What a DUF4920 protein asks of a nanobody, mutant by mutant

The target is the DUF4920 domain-containing protein from Verrucomicrobiota.

Target sequence: MRITLLLPLCLFLVTGCHHAPRNVLGKPPRGPQYSILSIKAGTTPPQVCLRGVMIEKCPVAGCWFRLRDSTGVIKVDTKAAGFVVVNVPVQQTLTVAGKVALDGDDVVIQASGIRY

Starting nanobody, the first template, numbered sequentially along its chain: QVQLVESGGGVVQPGRSLRLSCAASGSLSNLRVMGWYRQAPGKQRELVASINVRLGTLNYADSVKGRFTISRDNSKNTMYLQMNSLKPEDTAVYYCYAVLASPPRSRIRELDYYWGQGTQVTVSS

Co-folded model of the target and the binder:
Amino acid sequence: MRITLLLPLCLFLVTGCHHAPRNVLGKPPRGPQYSILSIKAGTTPPQVCLRGVMIEKCPVAGCWFRLRDSTGVIKVDTKAAGFVVVNVPVQQTLTVAGKVALDGDDVVIQASGIRY
Amino acid sequence: QVQLVESGGGVVQPGRSLRLSCAASGSLSNLRVMGWYRQAPGKQRELVASINVRLGTLNYADSVKGRFTISRDNSKNTMYLQMNSLKPEDTAVYYCYAVLASPPRSRIRELDYYWGQGTQVTVSS
């Protein structure tokens, strides 16, 4: 009586610790932070992170907001990233990742994600 | 599209000067910014100086203020970096860059970044 022990090779990614970060919309922001002044001056790389306070947001759909840091105010557009900031309160401090773009003559951020 | 060609790099002793040039060619009607980045061995690329073309404003890294002067000749589409009082820490590859707004196909316009191939500046005794 020969018992052949077939050990099943369980090479699965057991992801029992896969946690979505709280208060993240879109892609989690990563990378060095830049001031709004430097972003508006065109002195930064195309992809940036920045940190500030939400001082205003679109009252209808939440597809844009204004962010303030110690150097200025910049509009952040969230439409292309497919999230809205309806549930993020004004006066919330947050970190934004995105790319530098133009809306007319205004320098804006096309967000890829935020953390708050 | 846009091409940027740097010249004027070299090997110099500390305290000496160099003048870098960047000739721009191609479709430049939407040009917003021209400037210089540098990258020293083992470091990240850093801004040196820039010109905002629309506003005419100049920006300098703190490490070069008072020593470097950026200028532009609009008639030749050429940008210059006058580098005075050079120090060993200025040793790097210097890259010309330009930022253009994409054509206005939507309300939000992307920015297109263009880079030269770089020119070596070495400051050593």

Every structure and every binding effect described here is a computer prediction; none has been measured in a laboratory.

What does the substitution arginine 109 to leucine do in CDR3 of the nanobody?

Prediction: arginine 109 to leucine strongly destabilizes the complex, so the template stays unchanged. In the template, the backbone of binder Arg109 hydrogen-bonds with the backbone of target Leu102. The mutant has no reliably modelled pose, so its contacts cannot be compared. The substitution removes a positive charge, but the template's contacts show no role for that charge.

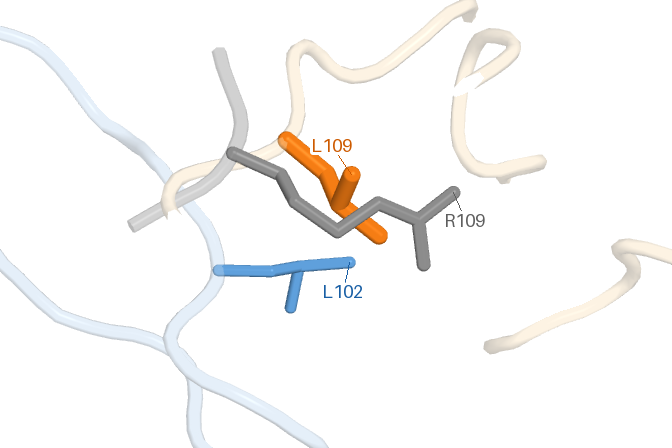
Arginine 109 to leucine beside target Leu102, with the old side chain in gray, the new one in orange and the target in blue. Throughout, dashed lines are the polar contacts of just the one model drawn; a bond that most other predictions lack is treated as absent in the text.

What if two CDR3 substitutions come together, isoleucine 108 to valine and tyrosine 113 to tryptophan?

Prediction: with isoleucine 108 to valine and tyrosine 113 to tryptophan, the modelled interface deteriorates, and the template is kept. Binder Ile108 had packed against target Asp103 and Gln110, and binder Tyr113 against target Pro45 and Pro46. The new contacts are too uncertain to read. Valine is smaller and tryptophan larger than the residue each replaces, so a poorer fit is a reasonable inference, but the pair does not show which one matters.

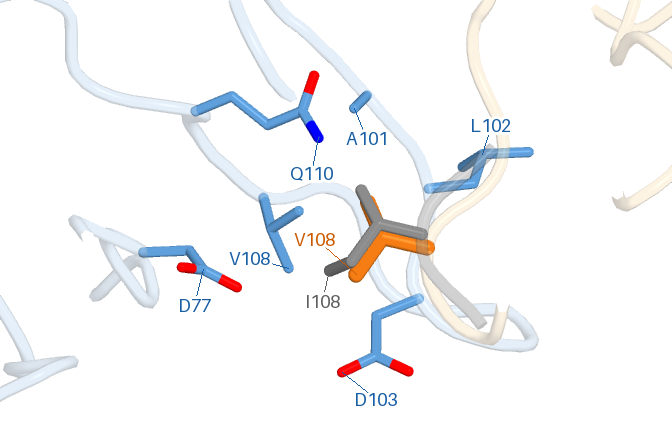
Isoleucine 108 to valine, near target Asp103 and Gln110.

How does the template respond to arginine 109 to tyrosine plus leucine 111 to tyrosine, both in CDR3?

Prediction: the mutant with arginine 109 to tyrosine and leucine 111 to tyrosine ranks far lower, and the template stands. Binder Leu111 had rested on target Val100, Ala101 and Leu102, while Arg109 supplied its backbone bond to Leu102. No dependable pose replaces these contacts. Tyrosine is bulkier and more polar than leucine, which may suit that nonpolar patch poorly, though the double change cannot assign blame.

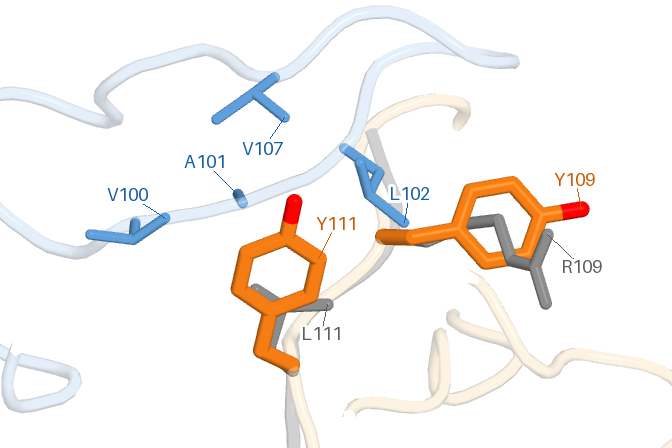
Arginine 109 to tyrosine and leucine 111 to tyrosine, near target Val100, Ala101 and Leu102.

What follows from tyrosine 113 to phenylalanine, a CDR3 substitution that removes only a hydroxyl group?

Prediction: tyrosine 113 to phenylalanine is predicted to destabilize the complex, and the template does not change. The new ring still packs on target Pro45 and Pro46, and binder Tyr37 even gains a side-chain hydrogen bond to the backbone of target Thr44. Since the aromatic packing survives, the missing polar hydroxyl is a plausible cause, but the contacts do not show it.

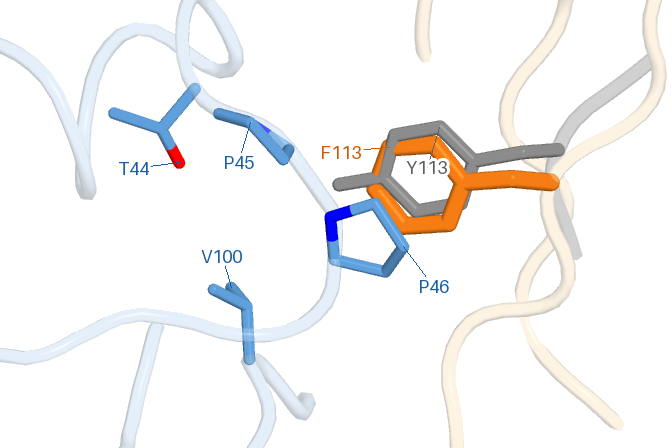
Tyrosine 113 to phenylalanine, near target Thr44, Pro45 and Pro46.

What do arginine 54 to methionine in CDR2 and serine 102 to threonine in CDR3 do together?

Prediction: arginine 54 to methionine with serine 102 to threonine is predicted to stabilize the complex, and both substitutions enter the template. Binder Arg54 had made only marginal contact with target Asp105; Met54 makes no steady contact, and neither does residue 102 before or after. Elsewhere, binder Asn52 gains a side-chain hydrogen bond to the backbone of target Ala41, while Glu110 loses its packing on Lys99. These small shifts do not clearly explain the gain, which belongs to the pair.

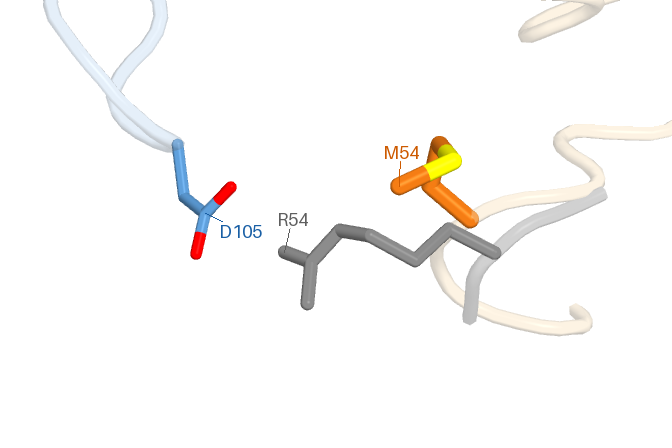
Arginine 54 to methionine, near target Asp105.

With Met54 and Thr102 in the template, what do the CDR3 substitutions tyrosine 97 to alanine and glutamate 110 to aspartate do?

Prediction: the modelled interface deteriorates sharply with tyrosine 97 to alanine and glutamate 110 to aspartate, so neither is kept. The side chain of binder Tyr97 had hydrogen-bonded to the backbone of target Gly42, and Glu110 had formed a salt bridge with target Lys99. The mutant's pose is unreliable. Alanine cannot supply tyrosine's ring or hydroxyl, and aspartate keeps the charge on a shorter side chain; either loss could contribute.

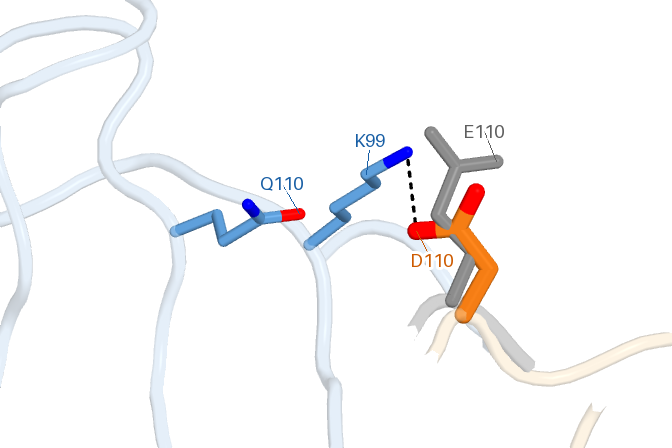
Glutamate 110 to aspartate, near target Lys99 and Gln110.

What does asparagine 59 to isoleucine do in CDR2 when it is the only substitution?

Prediction: asparagine 59 to isoleucine ranks lower than the template, which is retained. The contact moves from target Thr43 to target Ala41, and binder Asn52 loses its hydrogen bond to the Ala41 backbone. One inference is that a single nonpolar contact does not repay the lost polar one.

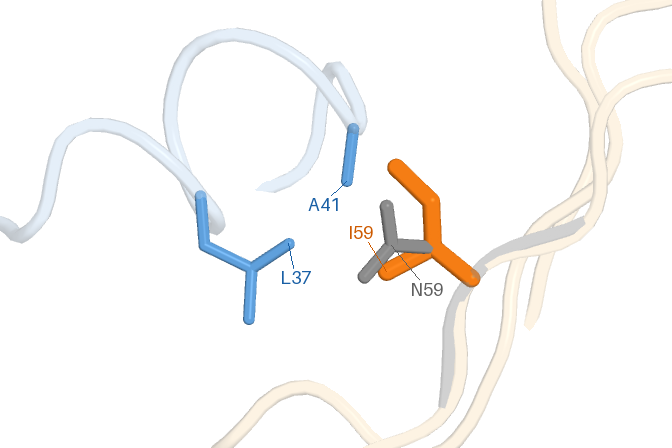
Asparagine 59 to isoleucine, near target Leu37 and Ala41, with the old binder laid onto the new pose.

How do arginine 32 to tyrosine in CDR1 and leucine 55 to glutamate in CDR2 fare as a pair?

Prediction: arginine 32 to tyrosine with leucine 55 to glutamate is predicted to destabilize the complex, and the template is untouched. Yet contacts increase. Binder Tyr32 keeps target Leu102, adds Gly42 and hydrogen-bonds to the backbone of Lys40; Met54 reaches Leu102, and Tyr113 bonds to the backbone of Thr44. Residue 55 makes only slight contact with Lys40 either way. The contacts therefore leave the result unexplained.

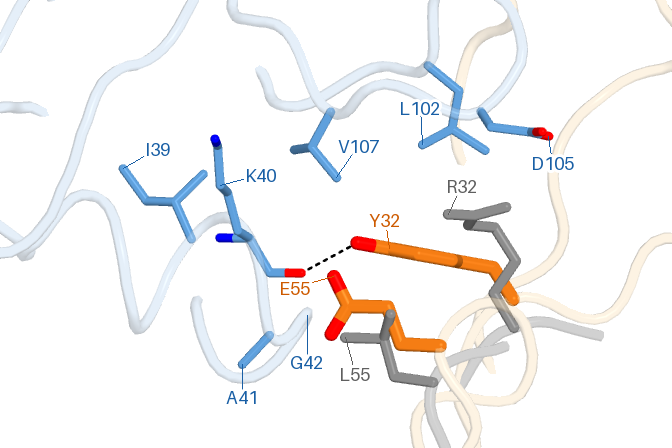
Arginine 32 to tyrosine and leucine 55 to glutamate, near target Lys40, Gly42 and Leu102.

Does arginine 109 to leucine behave differently now that the template carries Met54 and Thr102?

Prediction: arginine 109 to leucine again ranks far lower, and the template remains as it is. The backbone bond between binder Arg109 and target Leu102 is present beforehand, and no trustworthy pose follows. The updated background does not rescue leucine here, although the contacts still do not reveal what the arginine side chain contributes.

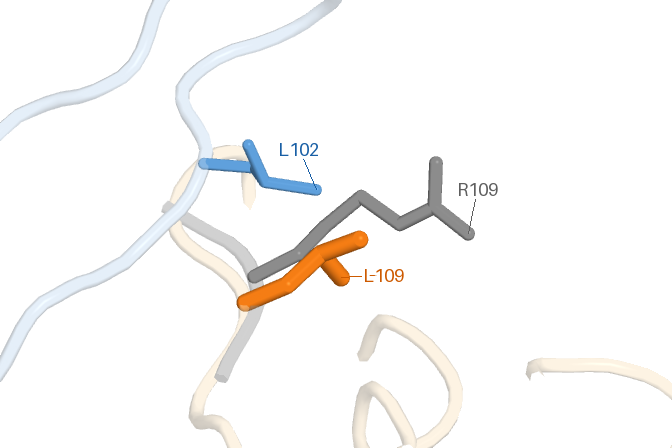
Arginine 109 to leucine in the updated template, near target Leu102.

What happens when valine 33 to isoleucine in CDR1 accompanies asparagine 59 to isoleucine in CDR2?

Prediction: the modelled interface improves with valine 33 to isoleucine and asparagine 59 to isoleucine, and both join the template. Binder Ile33 shifts from target Gly42 to Ala41, while Ile59 now covers Leu37, Lys40 and Ala41. Binder Leu47 and Ser50 also pack on Ala41, and Met54 on Asp105. Side-chain hydrogen bonds from Tyr37, Asn52 and Tyr97 disappear. Wider nonpolar contact may outweigh those losses, but the gain belongs to the pair; Ile59 alone was unfavorable in the earlier template.

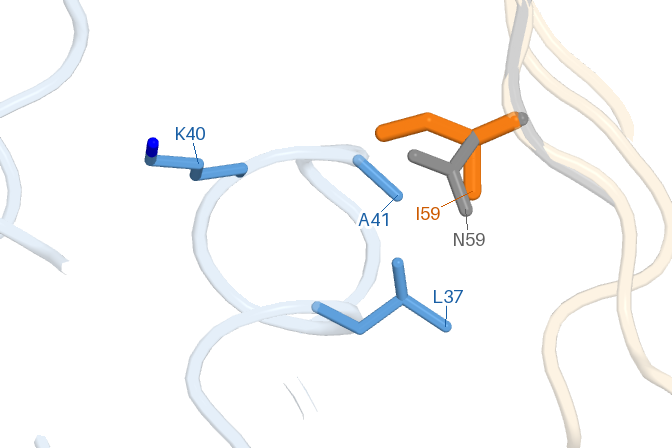
Asparagine 59 to isoleucine, near target Leu37, Lys40 and Ala41, with the old binder laid onto the new pose.

From this template, with Ile33 and Ile59, what do isoleucine 59 to valine and arginine 109 to tyrosine do?

Prediction: isoleucine 59 to valine plus arginine 109 to tyrosine is predicted to destabilize the complex severely, so the template keeps Ile59 and Arg109. Binder Val59 touches only target Leu37, consistent with its smaller size. Tyr109 retains the backbone bond to Leu102 and also packs on it, as does Leu111, but Ser50 loses Ala41 and Met54 loses Asp105. The two effects cannot be separated.

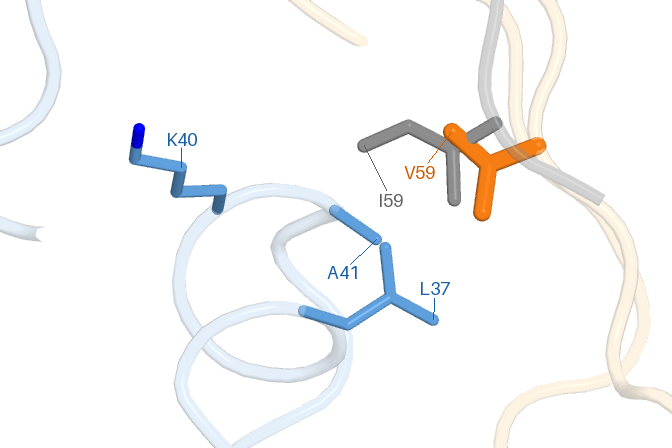
Isoleucine 59 to valine, near target Leu37, Lys40 and Ala41.

What does leucine 55 to lysine change in CDR2?

Prediction: leucine 55 to lysine leaves the computed ranking about level, and it is not carried forward. Binder residue 55 packs on target Asp105 before and after, and Lys55 adds a salt bridge with target Asp106. The opposite charges suit each other, but the extra attraction may be offset by costs the contacts do not show.

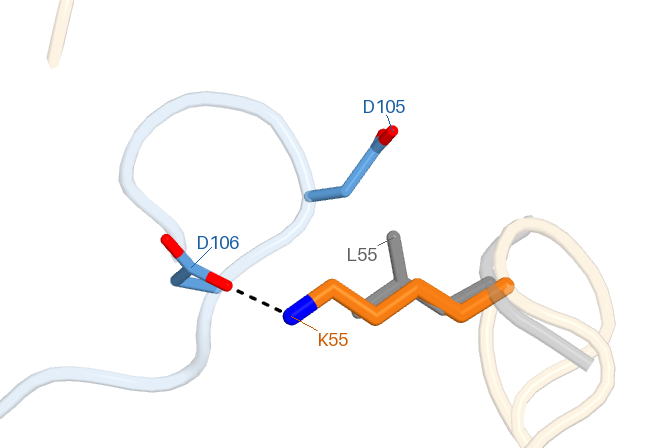
Leucine 55 to lysine, near target Asp105 and Asp106.

And tyrosine 113 to tryptophan in CDR3, this time by itself?

Prediction: tyrosine 113 to tryptophan makes little difference to the predicted binding, and the template retains tyrosine. Binder Tyr113 had packed on target Gly42 and Pro46. Trp113 keeps Pro46, adds Val100 and hydrogen-bonds through its side chain to the Gly42 backbone; Asn52 also bonds to the Asp105 backbone. Tryptophan, like tyrosine, combines an aromatic surface with a polar group, which may be why it is tolerated.

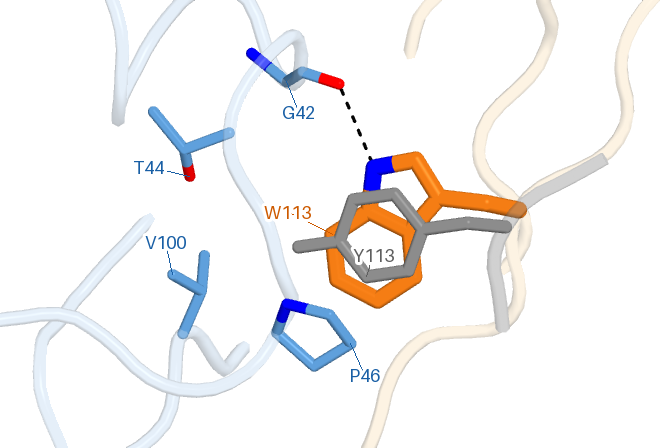
Tyrosine 113 to tryptophan, near target Gly42, Pro46 and Val100.

What is the effect of isoleucine 33 to proline in CDR1 with leucine 111 to isoleucine in CDR3?

Prediction: the mutant with isoleucine 33 to proline and leucine 111 to isoleucine ranks far lower, and the template is preserved. Binder Ile33 had packed on target Ala41, and Leu111 on Val100 and Ala101; the mutant's pose is too doubtful to show what replaces them. Both new residues are nonpolar, so polarity does not explain the drop, which cannot be assigned to either one.

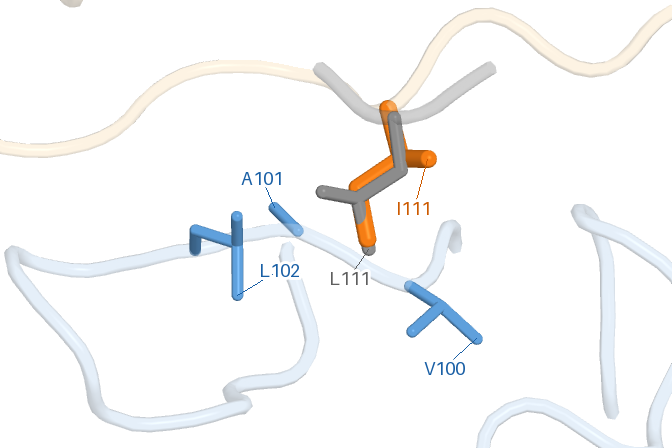
Leucine 111 to isoleucine, near target Val100, Ala101 and Leu102.

How do two CDR3 substitutions, tyrosine 97 to asparagine and alanine 101 to leucine, act together?

Prediction: tyrosine 97 to asparagine with alanine 101 to leucine strongly destabilizes the complex, and the template holds. Binder Tyr97 had packed on target Ala41, Gly42 and Thr43 and hydrogen-bonded to the Ala41 backbone, whereas Ala101 had only grazed Leu102. With no reliable new pose, the likeliest inference is that asparagine, polar but not aromatic, cannot replace tyrosine's packing. Leucine 101 may still share the blame.

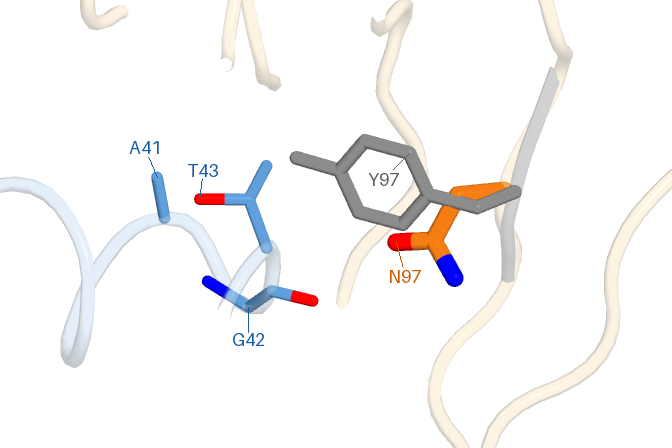
Tyrosine 97 to asparagine, near target Ala41, Gly42 and Thr43, with the variant laid onto the earlier design's pose.

What does arginine 32 to valine do in CDR1?

Prediction: arginine 32 to valine is predicted to stabilize the complex, and Val32 enters the template. Residue 32 packs on target Leu102 before and after, but binder Met54 and Arg109 now pack there too. A small nonpolar side chain plausibly suits a leucine better than a charged one.

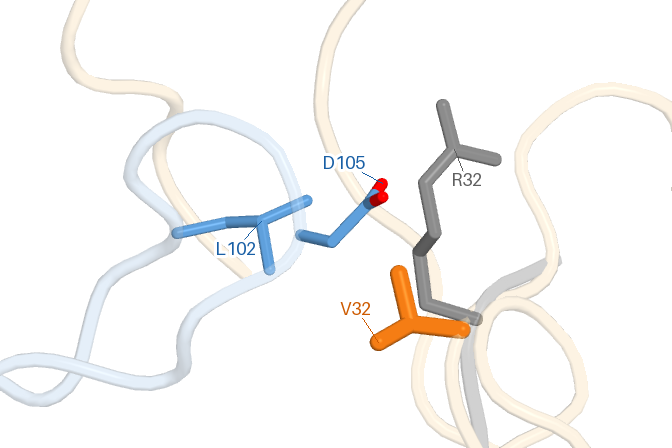
Arginine 32 to valine, near target Leu102 and Asp105.

Which design is the best overall? It is this last template, which ranks far higher than the starting nanobody and carries Val32, Ile33, Met54, Ile59 and Thr102.

Final sequence: QVQLVESGGGVVQPGRSLRLSCAASGSLSNLVIMGWYRQAPGKQRELVASINVMLGTLIYADSVKGRFTISRDNSKNTMYLQMNSLKPEDTAVYYCYAVLATPPRSRIRELDYYWGQGTQVTVSS

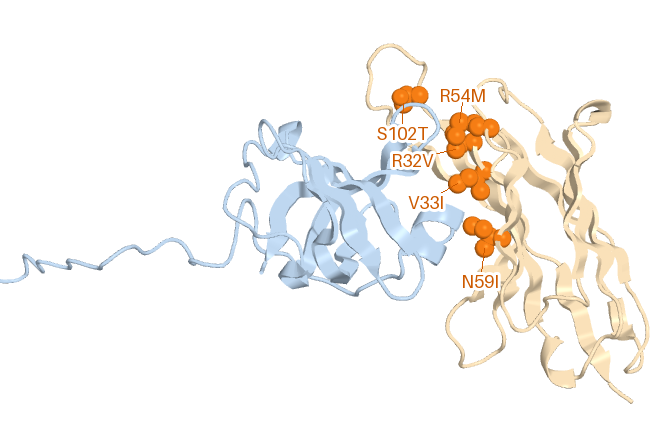
The whole final complex, target in pale blue and nanobody in pale orange, with side chains that differ from the start as orange spheres.

What, then, does this target want from a binder? The predictions favor nonpolar side chains around target Leu37, Ala41 and Leu102. Valine suits position 32, and isoleucine at 33 and 59 works as a pair, while isoleucine 59 alone does not help the earlier template. Methionine 54 comes to pack on Leu102 and Asp105, though its original gain is shared with threonine 102.

In CDR3, the predictions favor keeping Tyr97, whose ring and polar group both meet the target, and Arg109, where leucine fails twice on its own and tyrosine fails only in company. Position 113 favors an aromatic residue with a polar group: tyrosine or, in the later template, tryptophan, but not phenylalanine. Leu111 on Val100 and Ala101, and Glu110 paired with Lys99, are also best kept, though their replacements were tried only in pairs. Binder Arg107, never varied, forms salt bridges with target Asp77 and Asp103 in the final model, so a positive charge looks suitable there. Position 55 accepts leucine or lysine about equally; glutamate appeared only in an unfavorable pair.

The main things to avoid are trimming Tyr97, replacing Arg109, and judging a substitution by its number of contacts, since some mutants gain contacts and still rank lower.